# Fitting a nanobody to the surface of GvpR

The surface this nanobody covers on the bacterial gas vesicle protein GvpR runs from a helix bearing phenylalanines across neighbouring strands, where hydrophobic side chains lie among lysines and arginines. Every structure and binding outcome here comes from computation, not from experiment.

Target sequence: MSVSDIGKSISKFSQEFFKQDAAIIGMKSVDSNWIIEIEVMVYDEYMREKAKRPLVETYEIELDKSYVIKSFKRLRMREKGSIEELYEE

Starting nanobody: EVQLVESGGGLVQPGGSLTLSCAASGFTISNSPAAWYRQAPGKKRELVAGVNPRGHKHYMDSVKGRFTISRDNAKNSVYLQMNSLRAEDTAVYYCAALKKRGTFKRYWGQGTLVTVSS

The predicted pose of the binder on its target:
């Protein structure tokens, strides 16, 4: 197992799909595949001009044993500083 | 209720082109990442292309340069333009989209068959 190879595949996907690096926040092996959770922040010029809060999105990425992206899905999405963050304190 | 309906599949000769369409109902696709997957006989379903809400795209290596994924938020739809088709592109193509918030399923259409045969 190589965390570096997982990181390279995730970084390539994130740069293509999100135009940014993503933070890996979870990782597990399922059979011979990898299930990776990543977090990305979305905050562009339009959102800044409209005084919107940044969005924090969490994705689940499935990699096969050769670290090829097999699938992805969004697990959750929230505005930064949402009520859910406050209730965790 | 959430529904995805694919269309545009068919029989085409190698080198030909097809446009697949995916119409969403029961939710607004503009806030959702969407993707096309395909499944050839005897193979596992594989990601072909994805597009995020901002229009950024990802393609599997074997289709890059030949396929273009796009979205039309006004029509609540996602498309896959397939050019320079090859026999190995023969598969059932599925549209997938993600539900809004919380712990979610990925939603799938019923699929549309693409056959590339000489």
């Amino acid at each position: 197992m190589s965390v570096s190879d997982i990181g390279k595949s995730i970084s390539k996907f994130s740069q293509e799909f999100f135009k940014q690096d993503a933070a890996i926040i979870g990782m597990k092996s399922v059979d011979s595949n990898w299930i990776i959770e990543i977090e990305v922040m979305v905050y562009d010029e339009y959102m800044r001009e409209k005084a919107k809060r940044p969005l924090v999105e969490t994705y689940e990425i499935e990699l096969d044993k050769s670290y090829v992206i097999k699938s992805f899905k969004r697990l959750r999405m929230r505005e930064k500083g949402s009520i859910e963050e406050l209730y965790e304190e | 209720e959430v529904q995805l309906v694919e269309s545009g599949g068919g029989l085409v000769q190698p080198g030909g082109s097809l446009t697949l369409s995916c119409a969403a109902s029961g939710f607004t696709i503009s806030n959702s990442p969407a993707a096309w997957y395909r499944q050839a006989p005897g193979k596992k379903r594989e990601l072909v292309a994805g597009v995020n809400p901002r229009g950024h795209k990802h393609y599997m290596d074997s289709v890059k340069g030949r396929f273009t994924i796009s979205r039309d938020n006004a029509k609540n739809s996602v498309y896959l333009q397939m050019n320079s088709l090859r026999a190995e592109d023969t598969a059932v193509y599925y549209c997938a989209a993600l539900k809004k918030r919380g712990t979610f399923k990925r939603y799938w259409g019923q699929g549309t068959l693409v056959t590339v045969s000489s």

Residues belong to the binder unless marked as the target's, and CDR1, CDR2 and CDR3 are the binder's three variable loops. At the start, Pro33 of CDR1 and Asn52 and His56 of CDR2 gather around target Phe17 on the helix. Framework residues Tyr37 and Leu47 meet the strand at target Ser71 and Phe72, and Leu98 of CDR3 rests against target Lys73 and Arg74.

## CDR3 and the end of the strand

What's the likely effect of R101F+F104W?

Prediction: likely a loss in binding. In CDR3, Arg101 only grazes target Met77, and Phe104 brushes target Arg74 and Leu75. With the two new rings, the binder cannot be placed reliably, so there are no new contacts to explain the loss.

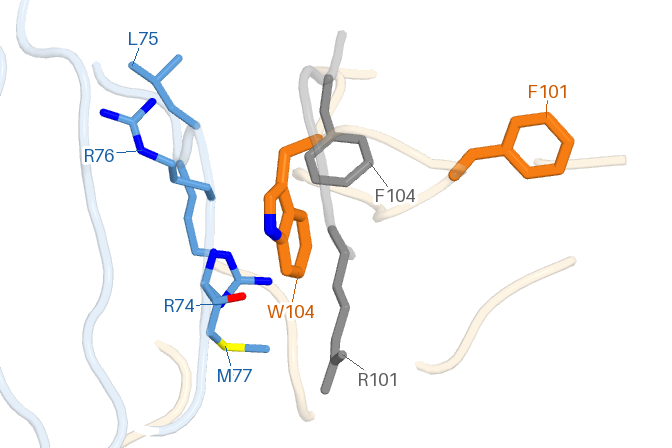
R101F+F104W is laid onto the earlier pose near target Arg74, Leu75, Arg76 and Met77, with old side chains gray, new ones orange and target residues blue. Here and below, any dashes link polar atoms that lie close in one sampled model; a bond that most other predictions lack is treated as absent in the text.

Is V51I+F104S a stronger or weaker binder than the best design so far?

Prediction: neither, about on par, so the starting design stays. Position 51 in CDR2 skims target Phe17 as either valine or isoleucine. Ser104 trades the ring's light contacts for packing against target Lys73, and His58 gains contact with target Phe17. A ring at 104 appears dispensable.

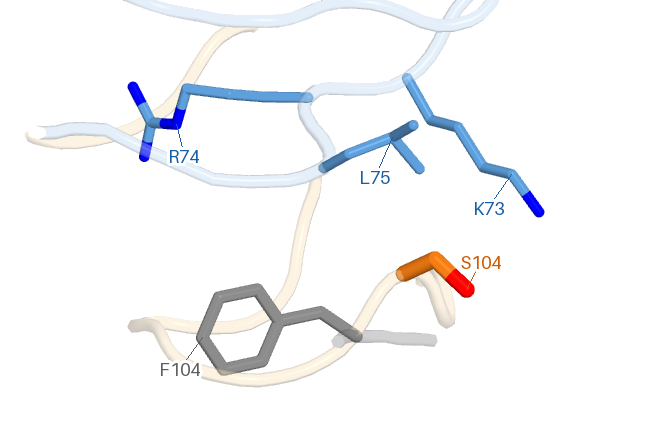
F104S is shown with target Lys73, Arg74 and Leu75.

## CDR1, CDR2 and the helix

Is P33F+A34W+H58N bad news for binding?

Prediction: yes, it's bad news. The variant removes Pro33 from target Phe17 and also replaces His58, which lies against target Phe13 and hydrogen bonds to target Glu16. Ala34 has no steady contact to lose. No dependable bound arrangement emerges, perhaps because two large rings crowd CDR1 or because asparagine covers the helix poorly.

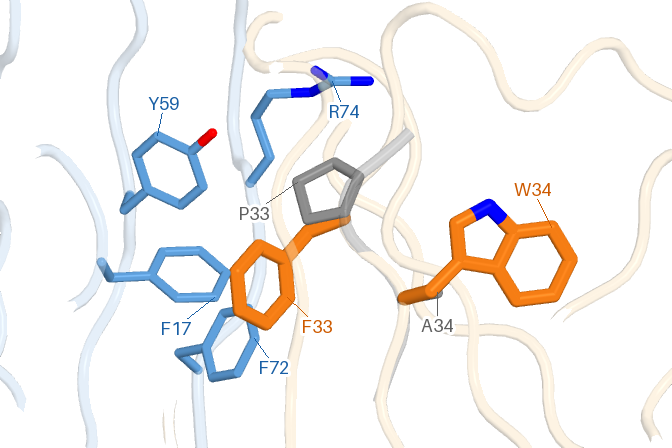
P33F+A34W is overlaid on the earlier pose beside target Phe17, Tyr59, Phe72 and Arg74.

Would dropping K57T+H58F mean missing a better binder?

Prediction: no, it binds about the same, and it is not carried forward. Position 57 stays at the fringe of target Glu16 and Phe17. Phe58 gives up histidine's hydrogen bond but spreads across target Phe13, Glu16, Phe17 and Ile69. That broader packing may be offset elsewhere, since His56 loses its packing against target Phe17 and Lys64 nears the like charge of target Lys12.

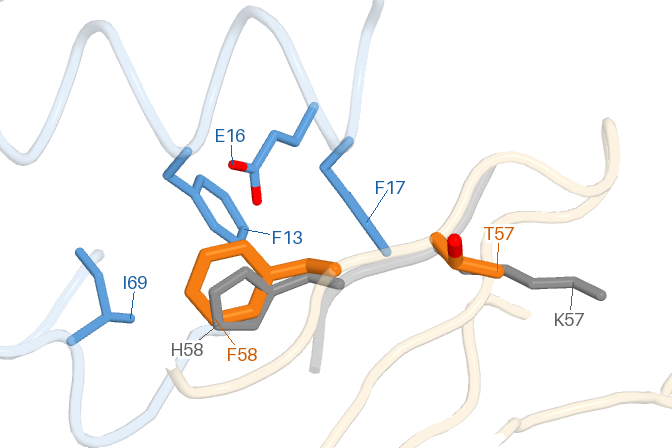
K57T+H58F is shown with target Phe13, Glu16, Phe17 and Ile69.

What is P33D+G50R likely to do?

Prediction: likely weaken binding. Pro33 rests on target Phe17, and Gly50 of CDR2 just reaches the same ring. The variant has no trustworthy pose. Burying charge beside a hydrophobic ring is costly, and arginine needs far more room than glycine, so either edit could be responsible.

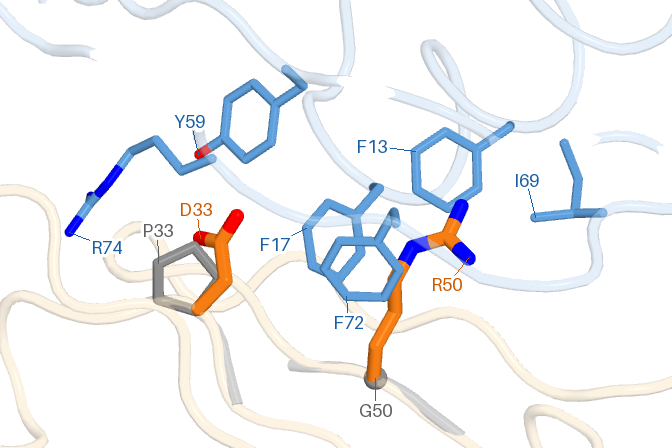
P33D+G50R is laid onto the earlier pose among target residues including Phe13, Phe17, Tyr59 and Phe72.

Does R54G+R101H bind more strongly or more weakly than the best design so far?

Prediction: more weakly. Arg54 in CDR2 makes only glancing contact with target Val42, as Arg101 does with target Met77, yet the variant finds no reliable placement. Such light contacts do not explain the result.

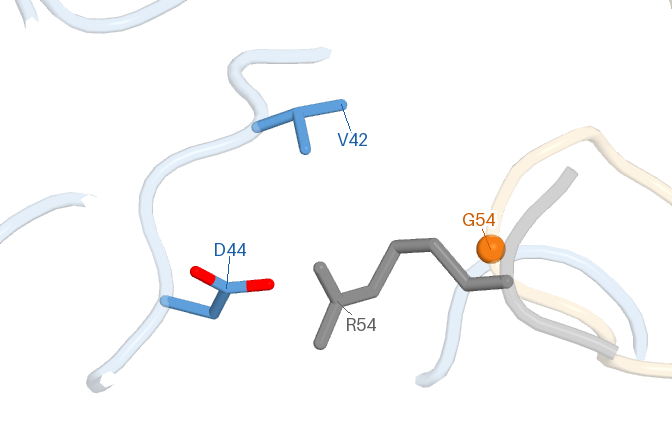
R54G is overlaid on the earlier pose near target Val42 and Asp44.

May I ask whether H56G+K57T+H58Y is bad news for binding?

Prediction: no, it's good news, and this becomes the best design so far. Tyr58 exchanges histidine's hydrogen bond for packing across target Phe13, Phe17 and Ile69, a hydrophobic cluster suited to a larger ring. Gly56 gives up most of the contact His56 makes with target Phe17 and Lys19, while Arg54 settles onto target Val42. Since K57T+H58F covers the same cluster without a gain, glycine may help by letting CDR2 relax, although no variant isolates it.

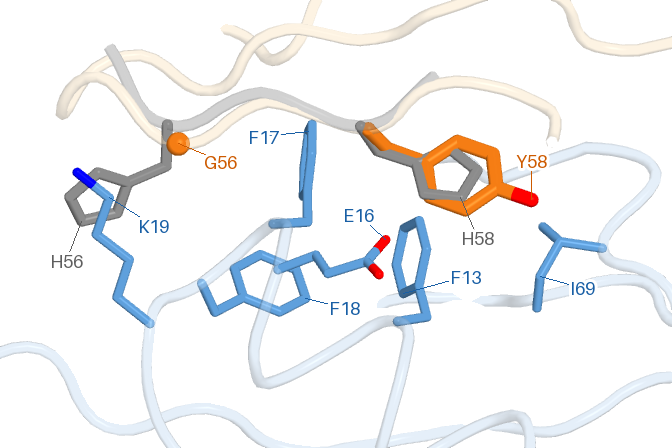
H56G+H58Y is shown with target residues including Phe13, Phe17, Lys19 and Ile69.

I'm tempted to drop G55R+Y58D. Would I miss a better binder?

Prediction: no, drop it; binding declines sharply. Asp58 puts a short, charged side chain in place of the ring covering target Phe13, Phe17 and Ile69. Arg55 adds positive charge where glycine skirts target Lys19. Both are plausible penalties, but there is no convincing pose to show what either does.

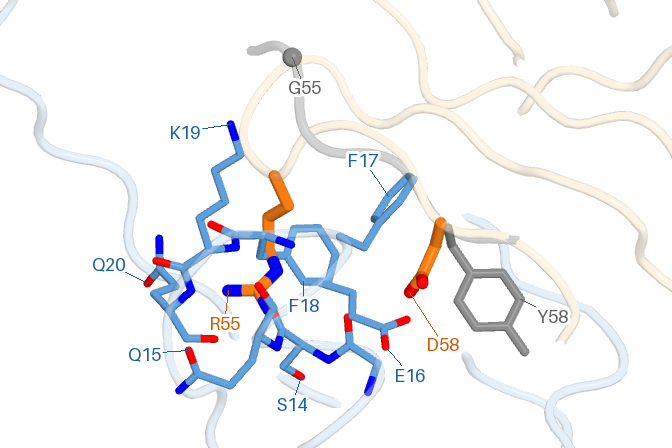
G55R+Y58D is laid onto the earlier pose along target Phe13 through Gln20.

## The CDR2 turn and the flank of CDR3

What's the likely effect of G56L+F104V?

Prediction: likely a loss in binding. Leu56 reaches target Phe17, Phe18 and Lys19, making more contact than glycine, but Arg54 slips off target Val42. Phe104, which now lies along target Arg74, Leu75 and Arg76, becomes a valine that keeps only the first two. The added packing at 56 apparently fails to repay what is disturbed elsewhere.

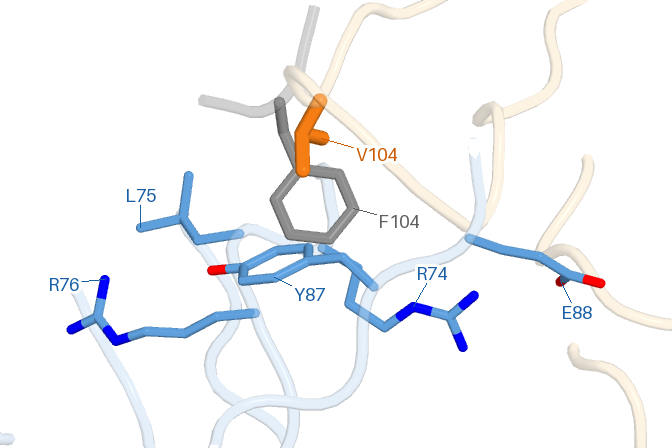
F104V is shown with target Arg74, Leu75, Arg76, Tyr87 and Glu88.

Is N31Q+G56I stronger or weaker than the best design so far?

Prediction: much weaker. Asn31 in CDR1 has no steady partner, and Gly56 only skims target Glu16, Phe17 and Lys19. The variant cannot be positioned with confidence. Branched isoleucine may strain a turn that glycine adopts easily, though the edit at 31 could also contribute.

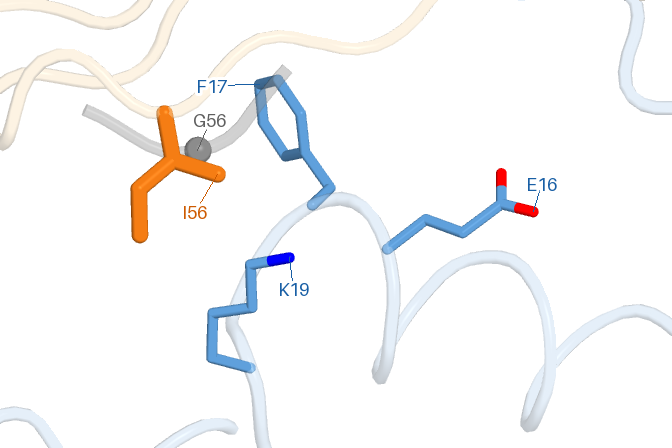
G56I is shown with target Glu16, Phe17 and Lys19.

Does A34L+F104V spell bad news for binding?

Prediction: no, it's good news, and both edits are carried forward. The contacts do not explain why. Leu34 grazes target Phe72 just as alanine does, and Val104 keeps only target Leu75. Pro33 also loses its packing on target Phe17, and Tyr37 and Leu47 lose hydrogen bonds to the target backbone. Leu34 might support CDR1 from within the nanobody, but that is conjecture.

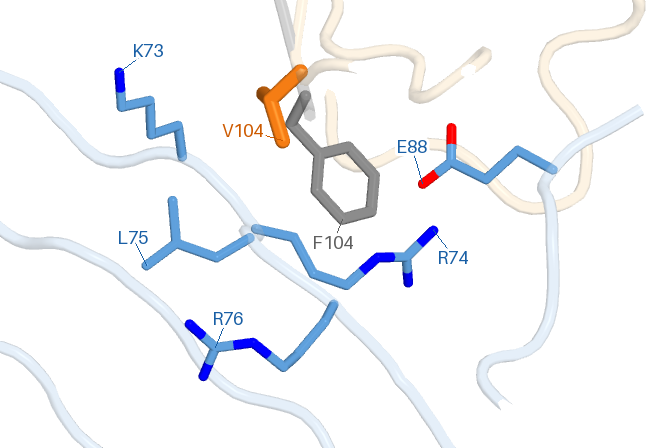
F104V is shown with target Lys73, Arg74, Leu75, Arg76 and Glu88.

## Across the helix, the basic strand and the acidic tail

Would leaving out Y58F+L98D mean missing a better binder?

Prediction: yes, keep it; it binds far better and becomes the best design so far. Phe58 retains tyrosine's three hydrophobic partners and adds target Glu16. Where Leu98 meets only target Lys73, Asp98 lies against target Lys73 and Arg74 and forms hydrogen bonds with the latter, involving the backbone of each residue. An acidic side chain plausibly suits this positive stretch.

Along the same strand, Tyr37 and Leu47 regain their hydrogen bonds to the backbone of target Phe72 and Lys70, respectively. Glu46 forms a salt bridge with target Lys70, while Val104 comes off target Leu75. The whole strand seems better engaged, and the credit belongs to the two edits together.

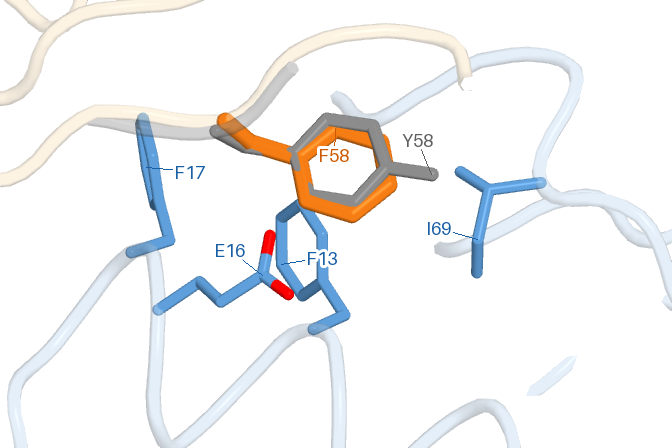
Y58F is shown with target Phe13, Glu16, Phe17 and Ile69.

How is G56K+D98G+K100M likely to affect binding?

Prediction: likely a large loss. Gly98 abandons aspartate's packing and hydrogen bonds on the strand. Lys100 in CDR3 forms a salt bridge with target Glu85 in the acidic tail, whereas neutral Met100 lies against target Arg76 and Met77. Lys99 also loses its salt bridge to target Glu88, and Lys56 presses against the like-charged target Lys19. New packing by Arg101 and Val104 apparently cannot compensate.

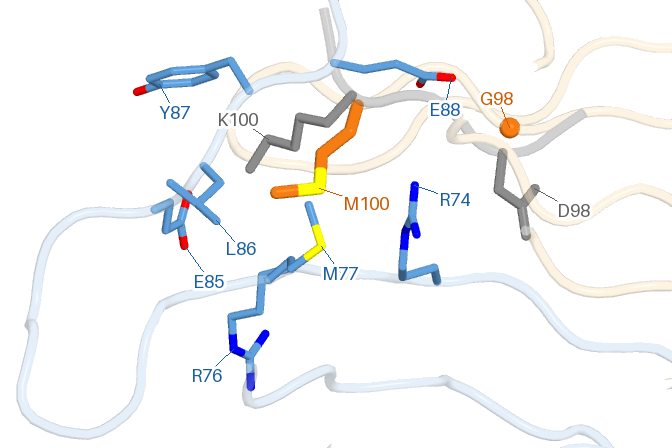
D98G+K100M is shown with target residues including Arg74, Arg76, Met77, Glu85 and Glu88.

Is P33L+F58R a stronger or weaker binder than the best design so far?

Prediction: far weaker. By now Pro33 sits against target Tyr59 and Arg74, while Phe58 covers the hydrophobic cluster. Replacing both leaves no credible pose. Leucine may release the shape that proline imposes on CDR1, and arginine brings charge to a largely nonpolar patch.

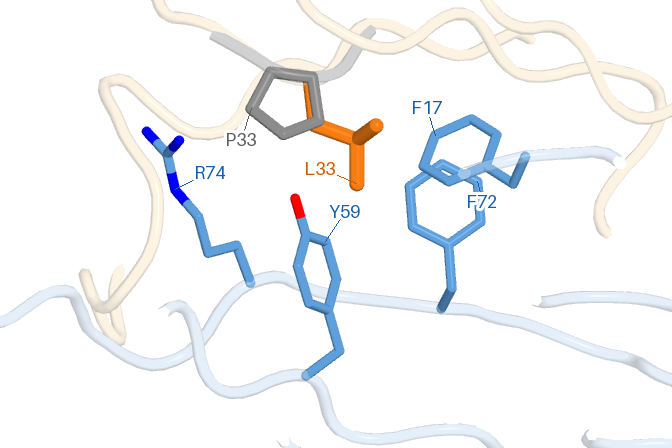
P33L is overlaid on the earlier pose beside target Phe17, Tyr59, Phe72 and Arg74.

Would G56P+K99G+K105G be bad news for binding?

Prediction: no, neither good nor bad, and the edits are not kept. Pro56 packs more closely than glycine against target Phe17 and Lys19. Gly99 loses the salt bridge to target Glu88 but makes a backbone hydrogen bond to target Arg74, as Asp98 loses one. Gly105 gives up target Leu75, and Lys100 trades its salt bridge for packing on target Met77 and Leu86. The changes seem to cancel, suggesting that the salt bridges to the tail are replaceable.

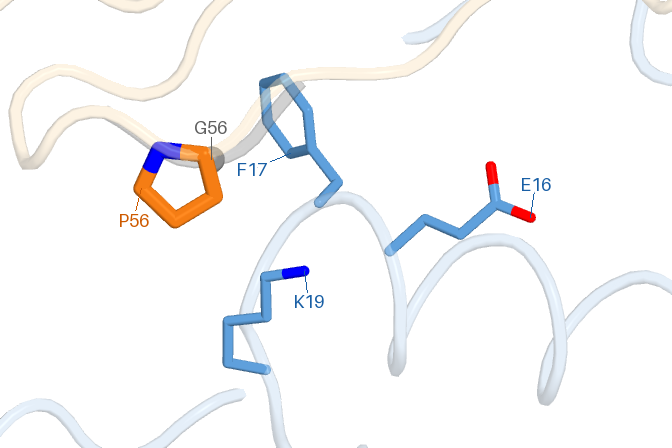
G56P is shown with target Glu16, Phe17 and Lys19.

If I set P33I+D98R aside, do I miss a better binder?

Prediction: no, drop it; binding falls steeply. The edits replace both the proline against target Tyr59 and the aspartate bonded to target Arg74, and no reliable complex results. Arginine at 98 may be repelled by target Lys73 and Arg74, though its effect cannot be separated from that of Ile33.

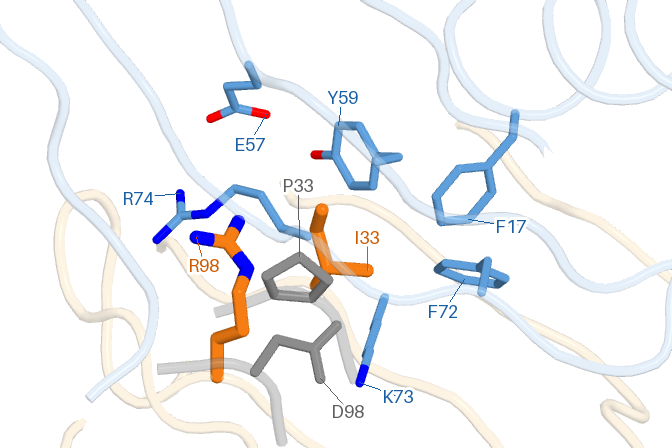
P33I+D98R is shown with target residues including Tyr59, Phe72, Lys73 and Arg74.

## The whole interface

The best design overall is the one produced by Y58F+L98D. It differs from the start by A34L+H56G+K57T+H58F+L98D+F104V and is predicted to bind far better, with a confidently modelled interface.

Final nanobody: EVQLVESGGGLVQPGGSLTLSCAASGFTISNSPLAWYRQAPGKKRELVAGVNPRGGTFYMDSVKGRFTISRDNAKNSVYLQMNSLRAEDTAVYYCAADKKRGTVKRYWGQGTLVTVSS

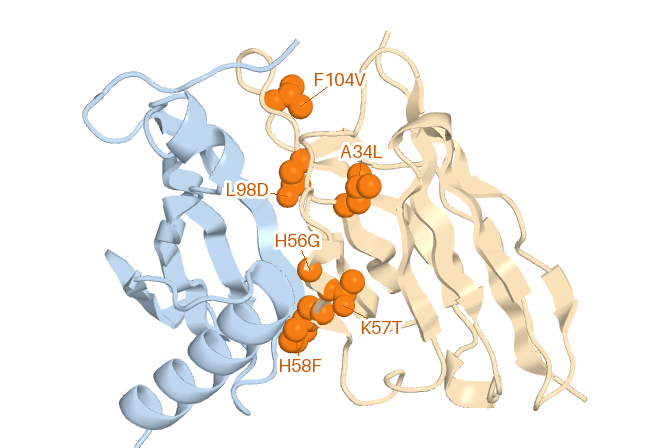
The final complex shows the target in pale blue and the binder in pale orange, with side chains that differ from the start as orange spheres.

At the helix, the predictions favor phenylalanine or tyrosine at binder position 58, covering target Phe13, Phe17 and Ile69, with Asn52 bonded to the backbone of target Phe17. They favor glycine at 56, where proline also appears tolerable, and Arg54 reaching target Val42 and Glu57.

Along the strand, they favor aspartate at 98 beside target Lys73 and Arg74, proline at 33, and the polar contacts of Tyr37, Glu46, Leu47 and Arg106. Leu34 and Val104 help as a pair despite little direct contact. Lys99 and Lys100 complement the target's acidic tail, although other contacts seem able to stand in for their salt bridges.

The predictions disfavor variants that replace Pro33, put a charged or small polar residue at 58, place leucine, isoleucine or lysine at 56, or exchange Asp98 for glycine or arginine. Each of these edits comes in combination with others, so the preferences are inferences from patterns across variants.